The target was hemerythrin from Ectothiorhodospiraceae.

Target sequence: MTDFTLDLRGLGDHAHTRAYYTLRELGPGQTFDVLVEEEPELLMAAVAQQLRHAIHWETVKAGPPLWTLRVRRRDDTEPVDLVDLLTRDHLRIDRLFASALHRVNAGDAEGAAPAFHAYVAGLRRHVHVENELIVPLLDLPRHPGGDDPTSIMLREHDELLDQTAMLEHEFSEGVDEPGVIAPFFALISGGLAKHEGREEQNLFPHWSRRLKEQPDVSRELFDKARHMLVVPGDESEDAADSGGPQNPPESGKG

Starting minibinder sequence: VIEIILSLLQLVVFAINYGMSDEEYKDLKEILEKAKEEYKDDPKAARRLEMMIKFVEYYYRDNN

Predicted structure:
Amino acid sequence: MTDFTLDLRGLGDHAHTRAYYTLRELGPGQTFDVLVEEEPELLMAAVAQQLRHAIHWETVKAGPPLWTLRVRRRDDTEPVDLVDLLTRDHLRIDRLFASALHRVNAGDAEGAAPAFHAYVAGLRRHVHVENELIVPLLDLPRHPGGDDPTSIMLREHDELLDQTAMLEHEFSEGVDEPGVIAPFFALISGGLAKHEGREEQNLFPHWSRRLKEQPDVSRELFDKARHMLVVPGDESEDAADSGGPQNPPESGKG
Amino acid sequence: VIEIILSLLQLVVFAINYGMSDEEYKDLKEILEKAKEEYKDDPKAARRLEMMIKFVEYYYRDNN
Repeated sequence: MTDFTLDLRGLGDHAHTRAYYTLRELGPGQTFDVLVEEEPELLMAAVAQQLRHAIHWETVKAGPPLWTLRVRRRDDTEPVDLVDLLTRDHLRIDRLFASALHRVNAGDAEGAAPAFHAYVAGLRRHVHVENELIVPLLDLPRHPGGDDPTSIMLREHDELLDQTAMLEHEFSEGVDEPGVIAPFFALISGGLAKHEGREEQNLFPHWSRRLKEQPDVSRELFDKARHMLVVPGDESEDAADSGGPQNPPESGKG
Repeated sequence: VIEIILSLLQLVVFAINYGMSDEEYKDLKEILEKAKEEYKDDPKAARRLEMMIKFVEYYYRDNN
């Protein structure tokens, strides 16, 4: 095993990009020592988020003027904290939506319905966690004009849920005009991707930093969110060992 | 009716992908609202036109 050093000092605006491209190459058993000239929490939270939490990092010598970090590739499959869990949930939701879209594009709108309904249920649970657990427990700031990031996220949630509900109505009536369905899928796909990107780039690293300052809140949020976001039928691995009850029951509105 | 719905939906997708000036937004909304009134007795068509109006409004506000 060879220790490597990544020196980010003096790189300014290029530090994030250099860290991302270097650290994404970490293999099993490999570590990097990373040198930075400023407090590293936000930089490393952003890099870890962009790497979809495939790395673990810690400070081994704190500055100022020099921080030394140790970064390794994670070999575990369980989410370890709230933003890791939420990022994995974005990927799960994306896969369900993509599966439904691919069947619609292949002319099998009826076959798309199970994946689409799983997407709808997954999105509702995800939004519920963010709106009803994270926002109030982190006491995230809101401006009277609604131009803060939390208020923007909440409006995007309402819009995505409304768009998704309208498309769900098309499925409930039988999909006999698939040429109408595919363009609406495409429009929602763009909005979903934009929303998830905003959260992962502009919110999750800040949530991660704030949660480290509040370890009891962080544990409570993670435990509750994990219980709400566990999905039946995710049988690909034994990583999701909750043993607890399912998330809140689905509304049977038809 | 379906041919008209598909034509308007293609126009909406184009407008969203390439962006709308304030005048183009106003014109597209007027077209969609007139179509919604014309097909008000067809619940499927009316709902789909309402969906189109909401998407146009969302993307116009989001890009401003």

All structures and outcomes described here were computed, and none rests on a binding measurement.

## L9G + R48L

Computed binding went up sharply with L9G + R48L. In helix 1 of the binder, Leu9 had rested against the target's Val180, Pro183 and Phe184, whereas glycine only grazed Pro183. In helix 3, Leu48 gave up the arginine's salt bridges to target Glu170 and Glu177 but still lay against Glu170 and Val180. Binder Ile5, Val13 and Phe55 gained nonpolar contacts, suggesting that the smaller side chains let the helices settle more snugly. Neither substitution could be credited alone, and both were carried into the working design.

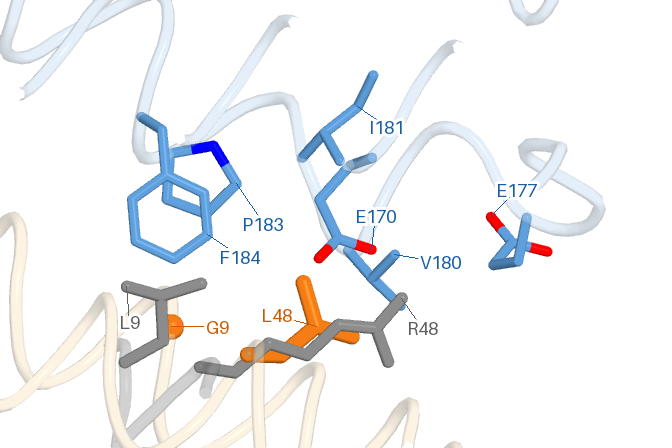
L9G + R48L near target Glu170, Glu177, Val180, Pro183 and Phe184, with old side chains in gray, new ones in orange and target residues in blue. Dashes in these pictures mark polar contacts in a single prediction; some don't hold up in repeat predictions, and the text doesn't count them.

## M52F + K54G

The M52F + K54G mutant was predicted to be strongly deleterious. Binder Phe52 kept the methionine's contact with target Phe184 and also reached Val180, but Gly54 retained little of the lysine's contact with Met166. Binder Met51 lost its hold on Met166 too. Uncovering this target methionine may have outweighed the added packing, although the two effects were not separated.

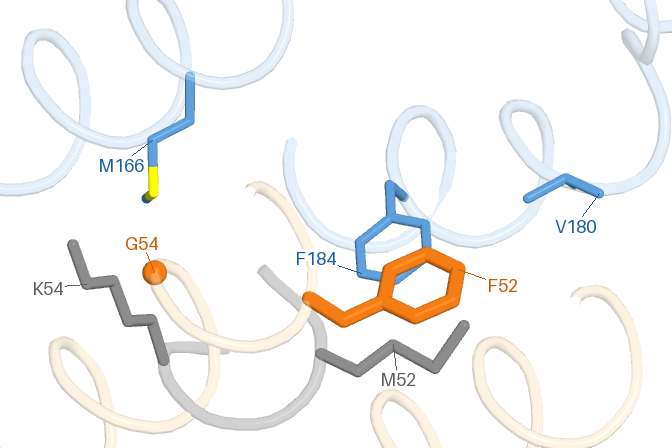
M52F + K54G beside target Met166, Val180 and Phe184.

## Y59D

Y59D came out ahead in the prediction and joined the working design. Tyr59, in binder helix 3, had formed a hydrogen bond to the backbone of target Leu187, while aspartate found no lasting partner. Binder Tyr58 gained packing against target Asp162, but binder Asp62 lost its salt bridge to Lys194 and lay near the like-charged Glu159. These mixed changes did not readily explain the gain.

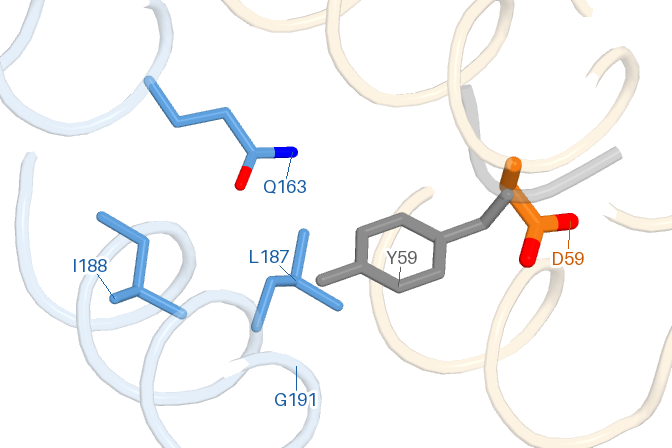
Y59D with target Gln163, Leu187, Ile188 and Gly191.

## I16K

Computed binding went down with I16K. Lysine still lay against target Leu187, as isoleucine had, but its helix 1 neighbour Val13 lost contact with that leucine. A charged, flexible side chain probably made a poorer cover for this nonpolar spot than a branched hydrocarbon.

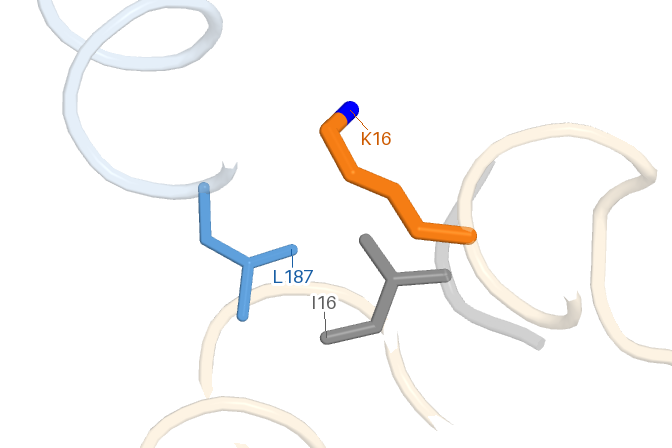
I16K next to target Leu187.

## R61H

R61H was predicted to be neutral and was not retained. Near the binder's C-terminus, Arg61 had only brushed target Arg155 and Glu159, and histidine made no persistent contact. There was apparently little to lose here.

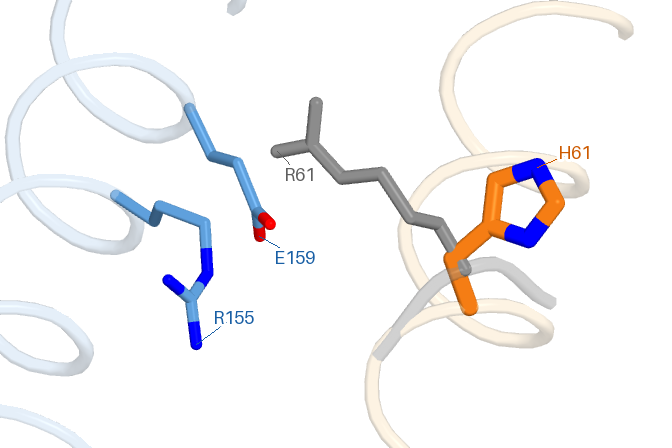
R61H with target Arg155 and Glu159.

## L48E

The L48E substitution was predicted to destabilize the complex. Glutamate preserved the leucine's packing against target Glu170 and Val180 but placed a negative charge beside Glu170. Binder Lys44 gained a salt bridge to Glu170, while binder Arg47 lost one to Glu173. Charge repulsion was a likely cause, and an uncharged side chain probably also suited Val180 better.

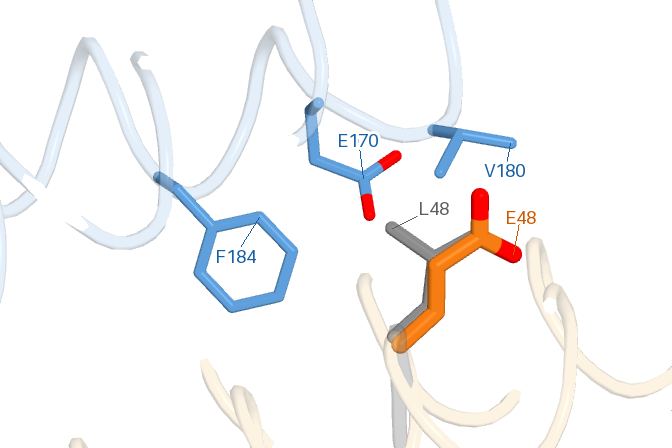
L48E facing target Glu170, Val180 and Phe184.

## I2V + F55M

I2V + F55M fell far behind the working design in the prediction. Shortening binder Ile2 left it only just in reach of target Glu177 and Val180. In helix 3, Phe55 had covered a target patch formed by Gln163, Met166, Phe184, Leu187 and Ile188, and methionine reached all of it except Met166. Binder Met51 also lost contact with Leu167 and Glu170. Both substitutions thinned the packing, so either could have contributed.

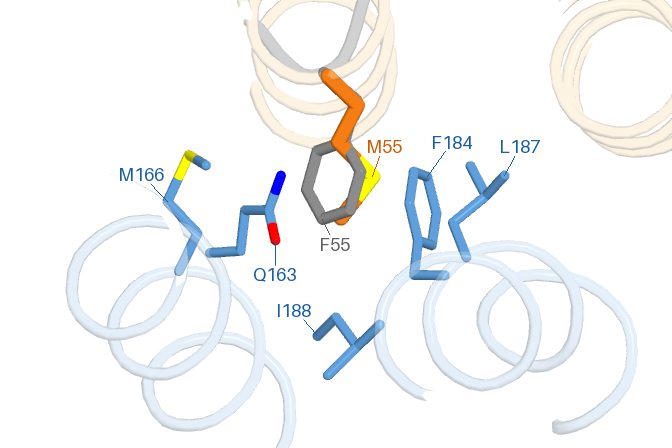
F55M among target Gln163, Met166, Phe184, Leu187 and Ile188.

## F55Q + Y58N

The prediction for F55Q + Y58N was a large drop in binding. Binder Gln55 replaced the ring's broad packing with a hydrogen bond to the backbone of target Leu187. Binder Tyr58 had lain along Glu159, Asp162 and Gln163 and hydrogen-bonded to Asp162, whereas asparagine touched and bonded to Glu159 alone. The binder also shifted on the target, with Ile5 and Leu6 moving from Val180 to Pro183. The new hydrogen bonds seemed poor compensation for the lost aromatic surface.

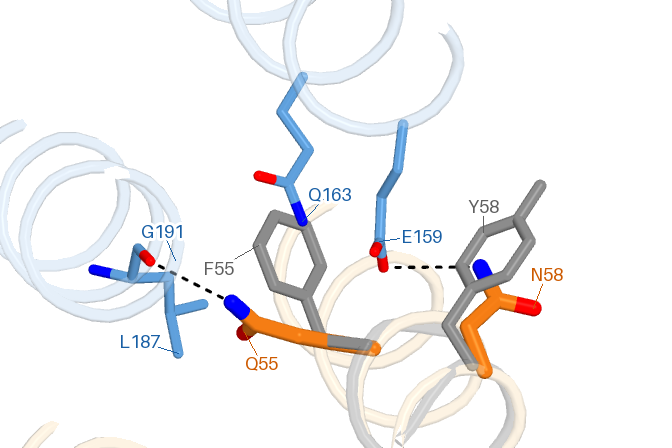
F55Q + Y58N near target Glu159, Gln163 and Leu187, with the old binder superimposed on the new pose.

## M51G + Y58I

M51G + Y58I was predicted to be severely damaging. Met51, in binder helix 3, had nestled among target Met166, Leu167, Glu170 and Phe184, and Tyr58 had supplied packing and its hydrogen bond to Asp162. The mutant could not be placed reliably on the target, so its contacts were unknown. Glycine removes the side chain and tends to weaken helices, and isoleucine lacks a hydroxyl group; any of these effects might have mattered.

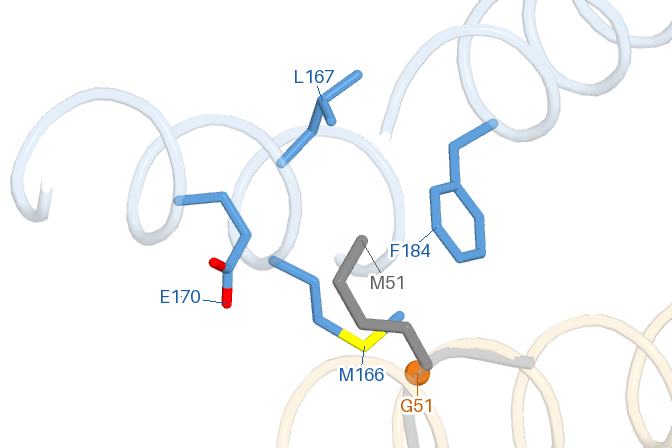
M51G with target Met166, Leu167, Glu170 and Phe184, the mutant being overlaid on the earlier design's pose.

## M51N + Y58K

With M51N + Y58K, computed binding went down steeply. Binder Asn51 still met target Met166 and Phe184 but no longer reached Leu167 or Glu170. Binder Lys58 formed a salt bridge to Glu159 while giving up the tyrosine's contacts with Asp162 and Gln163. A complementary charge apparently could not offset the combined loss of packing, though each substitution's share remained uncertain.

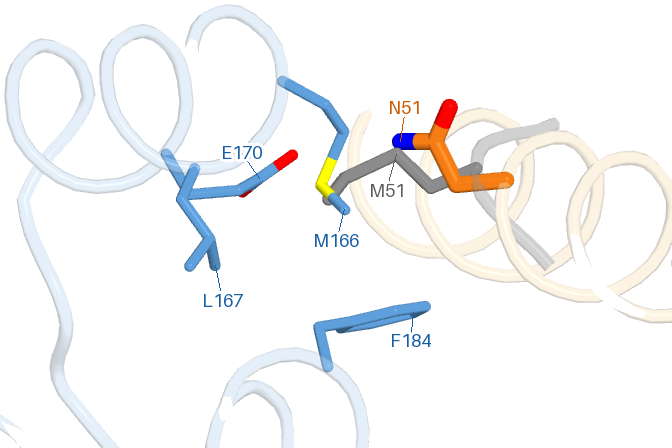
M51N beside target Met166, Leu167, Glu170 and Phe184.

## F55S

F55S was predicted to destabilize the complex greatly. Serine hydrogen-bonded to target Gln163 but lost the ring's contacts with Met166, Phe184, Leu187 and Ile188. A new salt bridge from binder Lys54 to target Asp162 did not rescue it. This single substitution isolated the importance of Phe55, most plausibly as a cover for the hydrophobic patch.

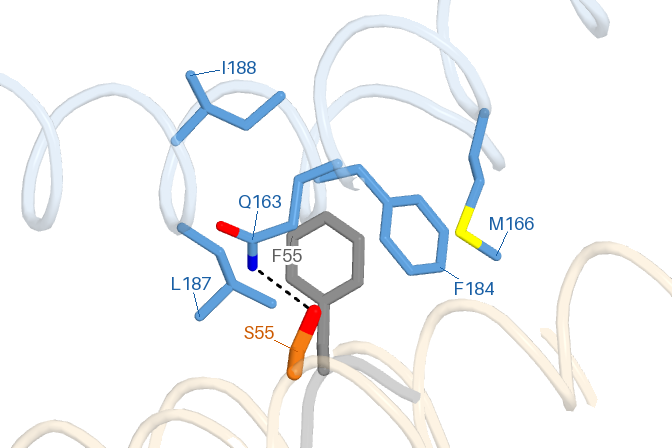
F55S with target Gln163, Met166, Phe184, Leu187 and Ile188.

## Q10K

Q10K left computed binding essentially unchanged and was not carried forward. Neither glutamine nor lysine made a sustained contact with the target from this helix 1 position, which probably explained why the added charge was tolerated.

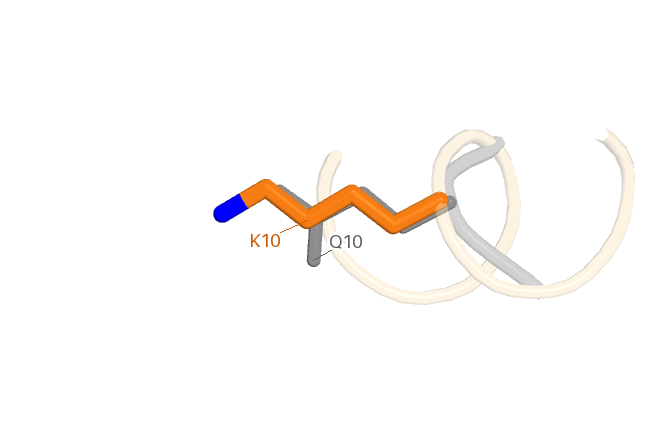
Q10K, with no target residue near enough to be drawn.

## F55M + R61H

The F55M + R61H mutant came out far behind in the prediction. Binder Met55 again missed target Met166, while His61, like the arginine, only skimmed Arg155 and Glu159. Because R61H alone had been neutral, F55M was the likely cause. Hydrophobicity by itself seemed insufficient at position 55, where a flexible thioether could not reproduce the broad, rigid face of a ring.

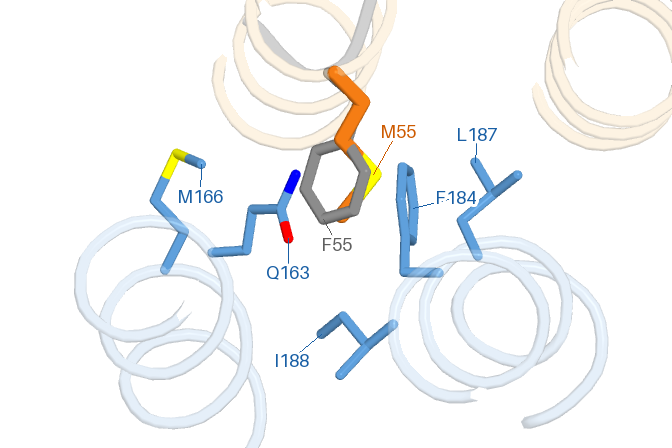
F55M against target Gln163, Met166, Phe184, Leu187 and Ile188.

## I5R

I5R was predicted to be highly deleterious. Ile5 in binder helix 1 had sat against target Val180, which arginine scarcely reached, and the salt bridge from binder Arg47 to target Glu173 disappeared. Although the target carried several acidic residues nearby, this position appeared to need compact nonpolar packing more than positive charge.

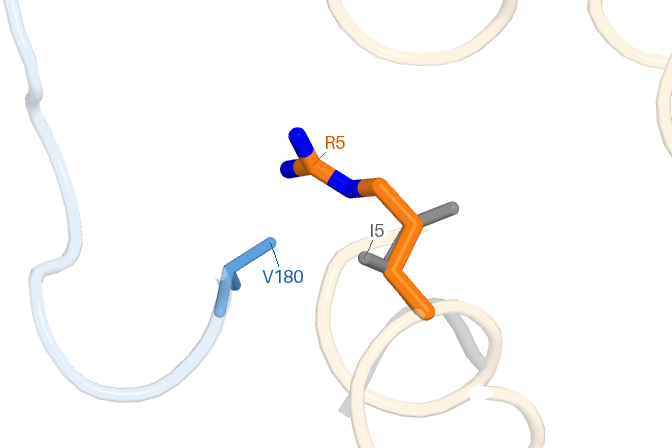
I5R beside target Val180.

## L6A + K44Y

A large fall in computed binding followed L6A + K44Y. Binder Leu6 had covered target Gly179 and Val180, where alanine made only glancing contact. Binder Tyr44 leaned on Val175 in the target's loop, in place of the lysine's hydrogen bond to the Gly174 backbone. The cost could have come from the lost packing, the lost hydrogen bond or both.

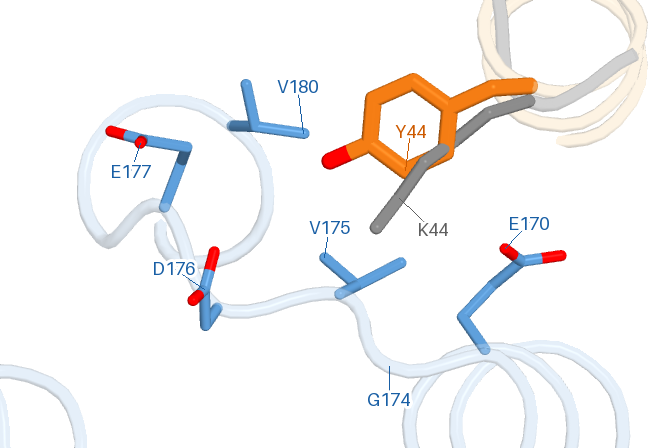
K44Y near target Glu170, Gly174, Val175, Asp176 and Glu177.

## F55T

The prediction showed F55T to be very damaging. Threonine hydrogen-bonded to target Gln163 and touched Leu187, but lost Met166, Phe184 and Ile188. In binder helix 1, Ile5 and Ile16 also came away from Val180 and Leu187, respectively. Removing the ring thus seemed to loosen the interface beyond its own helix.

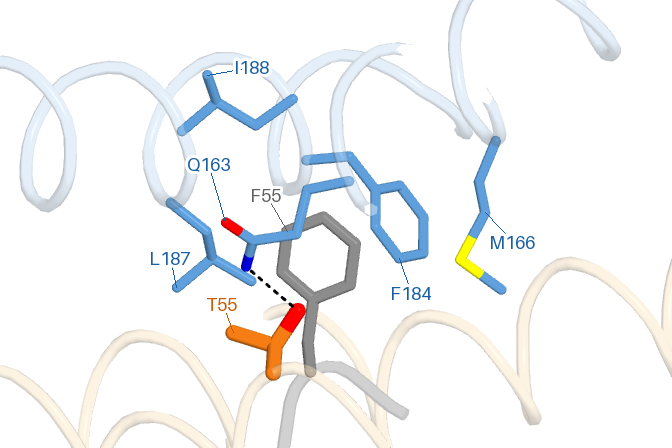
F55T amid target Gln163, Met166, Phe184, Leu187 and Ile188.

## V12R

V12R was predicted to destabilize the complex severely. Binder Val12 had made only slight contact with target Leu187, and arginine found no stable partner. Along the same helix, however, Leu6 lost target Val180, and Val13 lost Pro183 and Leu187. The long, charged side chain may have disturbed the seating of helix 1, which would explain how a marginal contact position mattered so much.

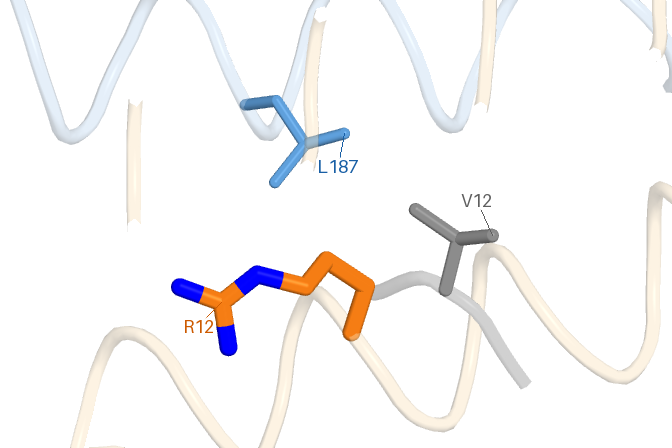
V12R near target Leu187.

## K44H + F55R

Computed binding dropped far below that of the working design with K44H + F55R. Binder His44 exchanged the hydrogen bond to target Gly174 for one to Glu170, and lay against Glu170 and Glu173. Of the patch beneath the phenyl ring, binder Arg55 kept only Leu187, and Ile5, Leu6 and Ile16 all lost packing. The result fitted the other replacements of Phe55, although a contribution from K44H could not be excluded.

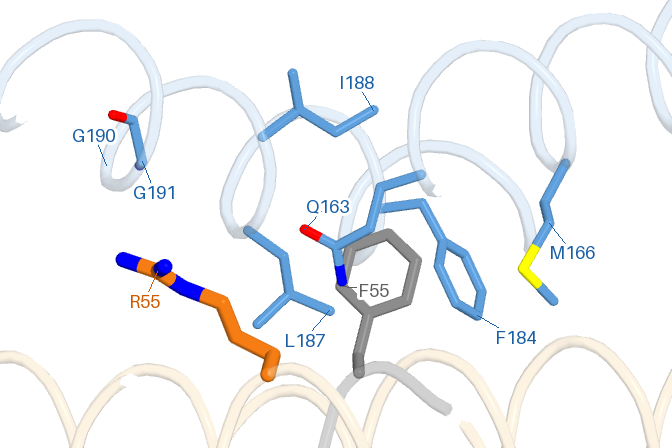
F55R with target Gln163, Met166, Phe184, Leu187 and Ile188.

## The resulting design

The best design carried L9G + R48L + Y59D and came out far ahead of the starting sequence in the prediction, with a confidently modelled interface.

Final sequence: VIEIILSLGQLVVFAINYGMSDEEYKDLKEILEKAKEEYKDDPKAARLLEMMIKFVEYDYRDNN

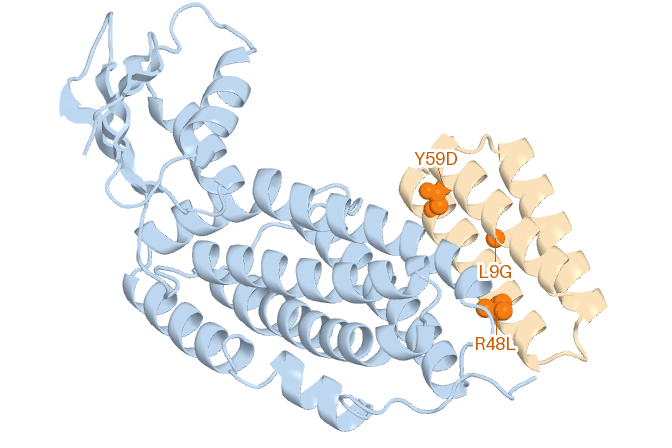
The whole final complex, with the target in pale blue, the binder in pale orange and the side chains changed by L9G + R48L + Y59D as orange spheres.

## What the predictions favored

The predictions favored close nonpolar coverage of the target's Met166, Val180, Pro183, Phe184, Leu187 and Ile188. On binder helix 3, the clearest preference was for phenylalanine at position 55, since every mutant that replaced it fell far behind. Met51, Met52 and Tyr58 extended that packing, though they were changed only in double mutants, and leucine suited position 48 better than glutamate. Helix 1 contributed aliphatic side chains at positions 2, 5, 6, 13 and 16, with glycine at 9 and valine at 12. At the polar edge, the best design kept Lys44 bonded to the backbone of target Gly174 and Arg47 paired with Glu170 and Glu173. Aspartate was preferred to tyrosine at binder position 59, while positions 10 and 61 tolerated the substitutions tried.

The predictions argued against positive charge at binder positions 5, 12 and 16, an acid at 48 beside target Glu170, and small, polar or flexible replacements for Phe55. New hydrogen bonds and salt bridges did not make up for lost packing at the hydrophobic centre of the site.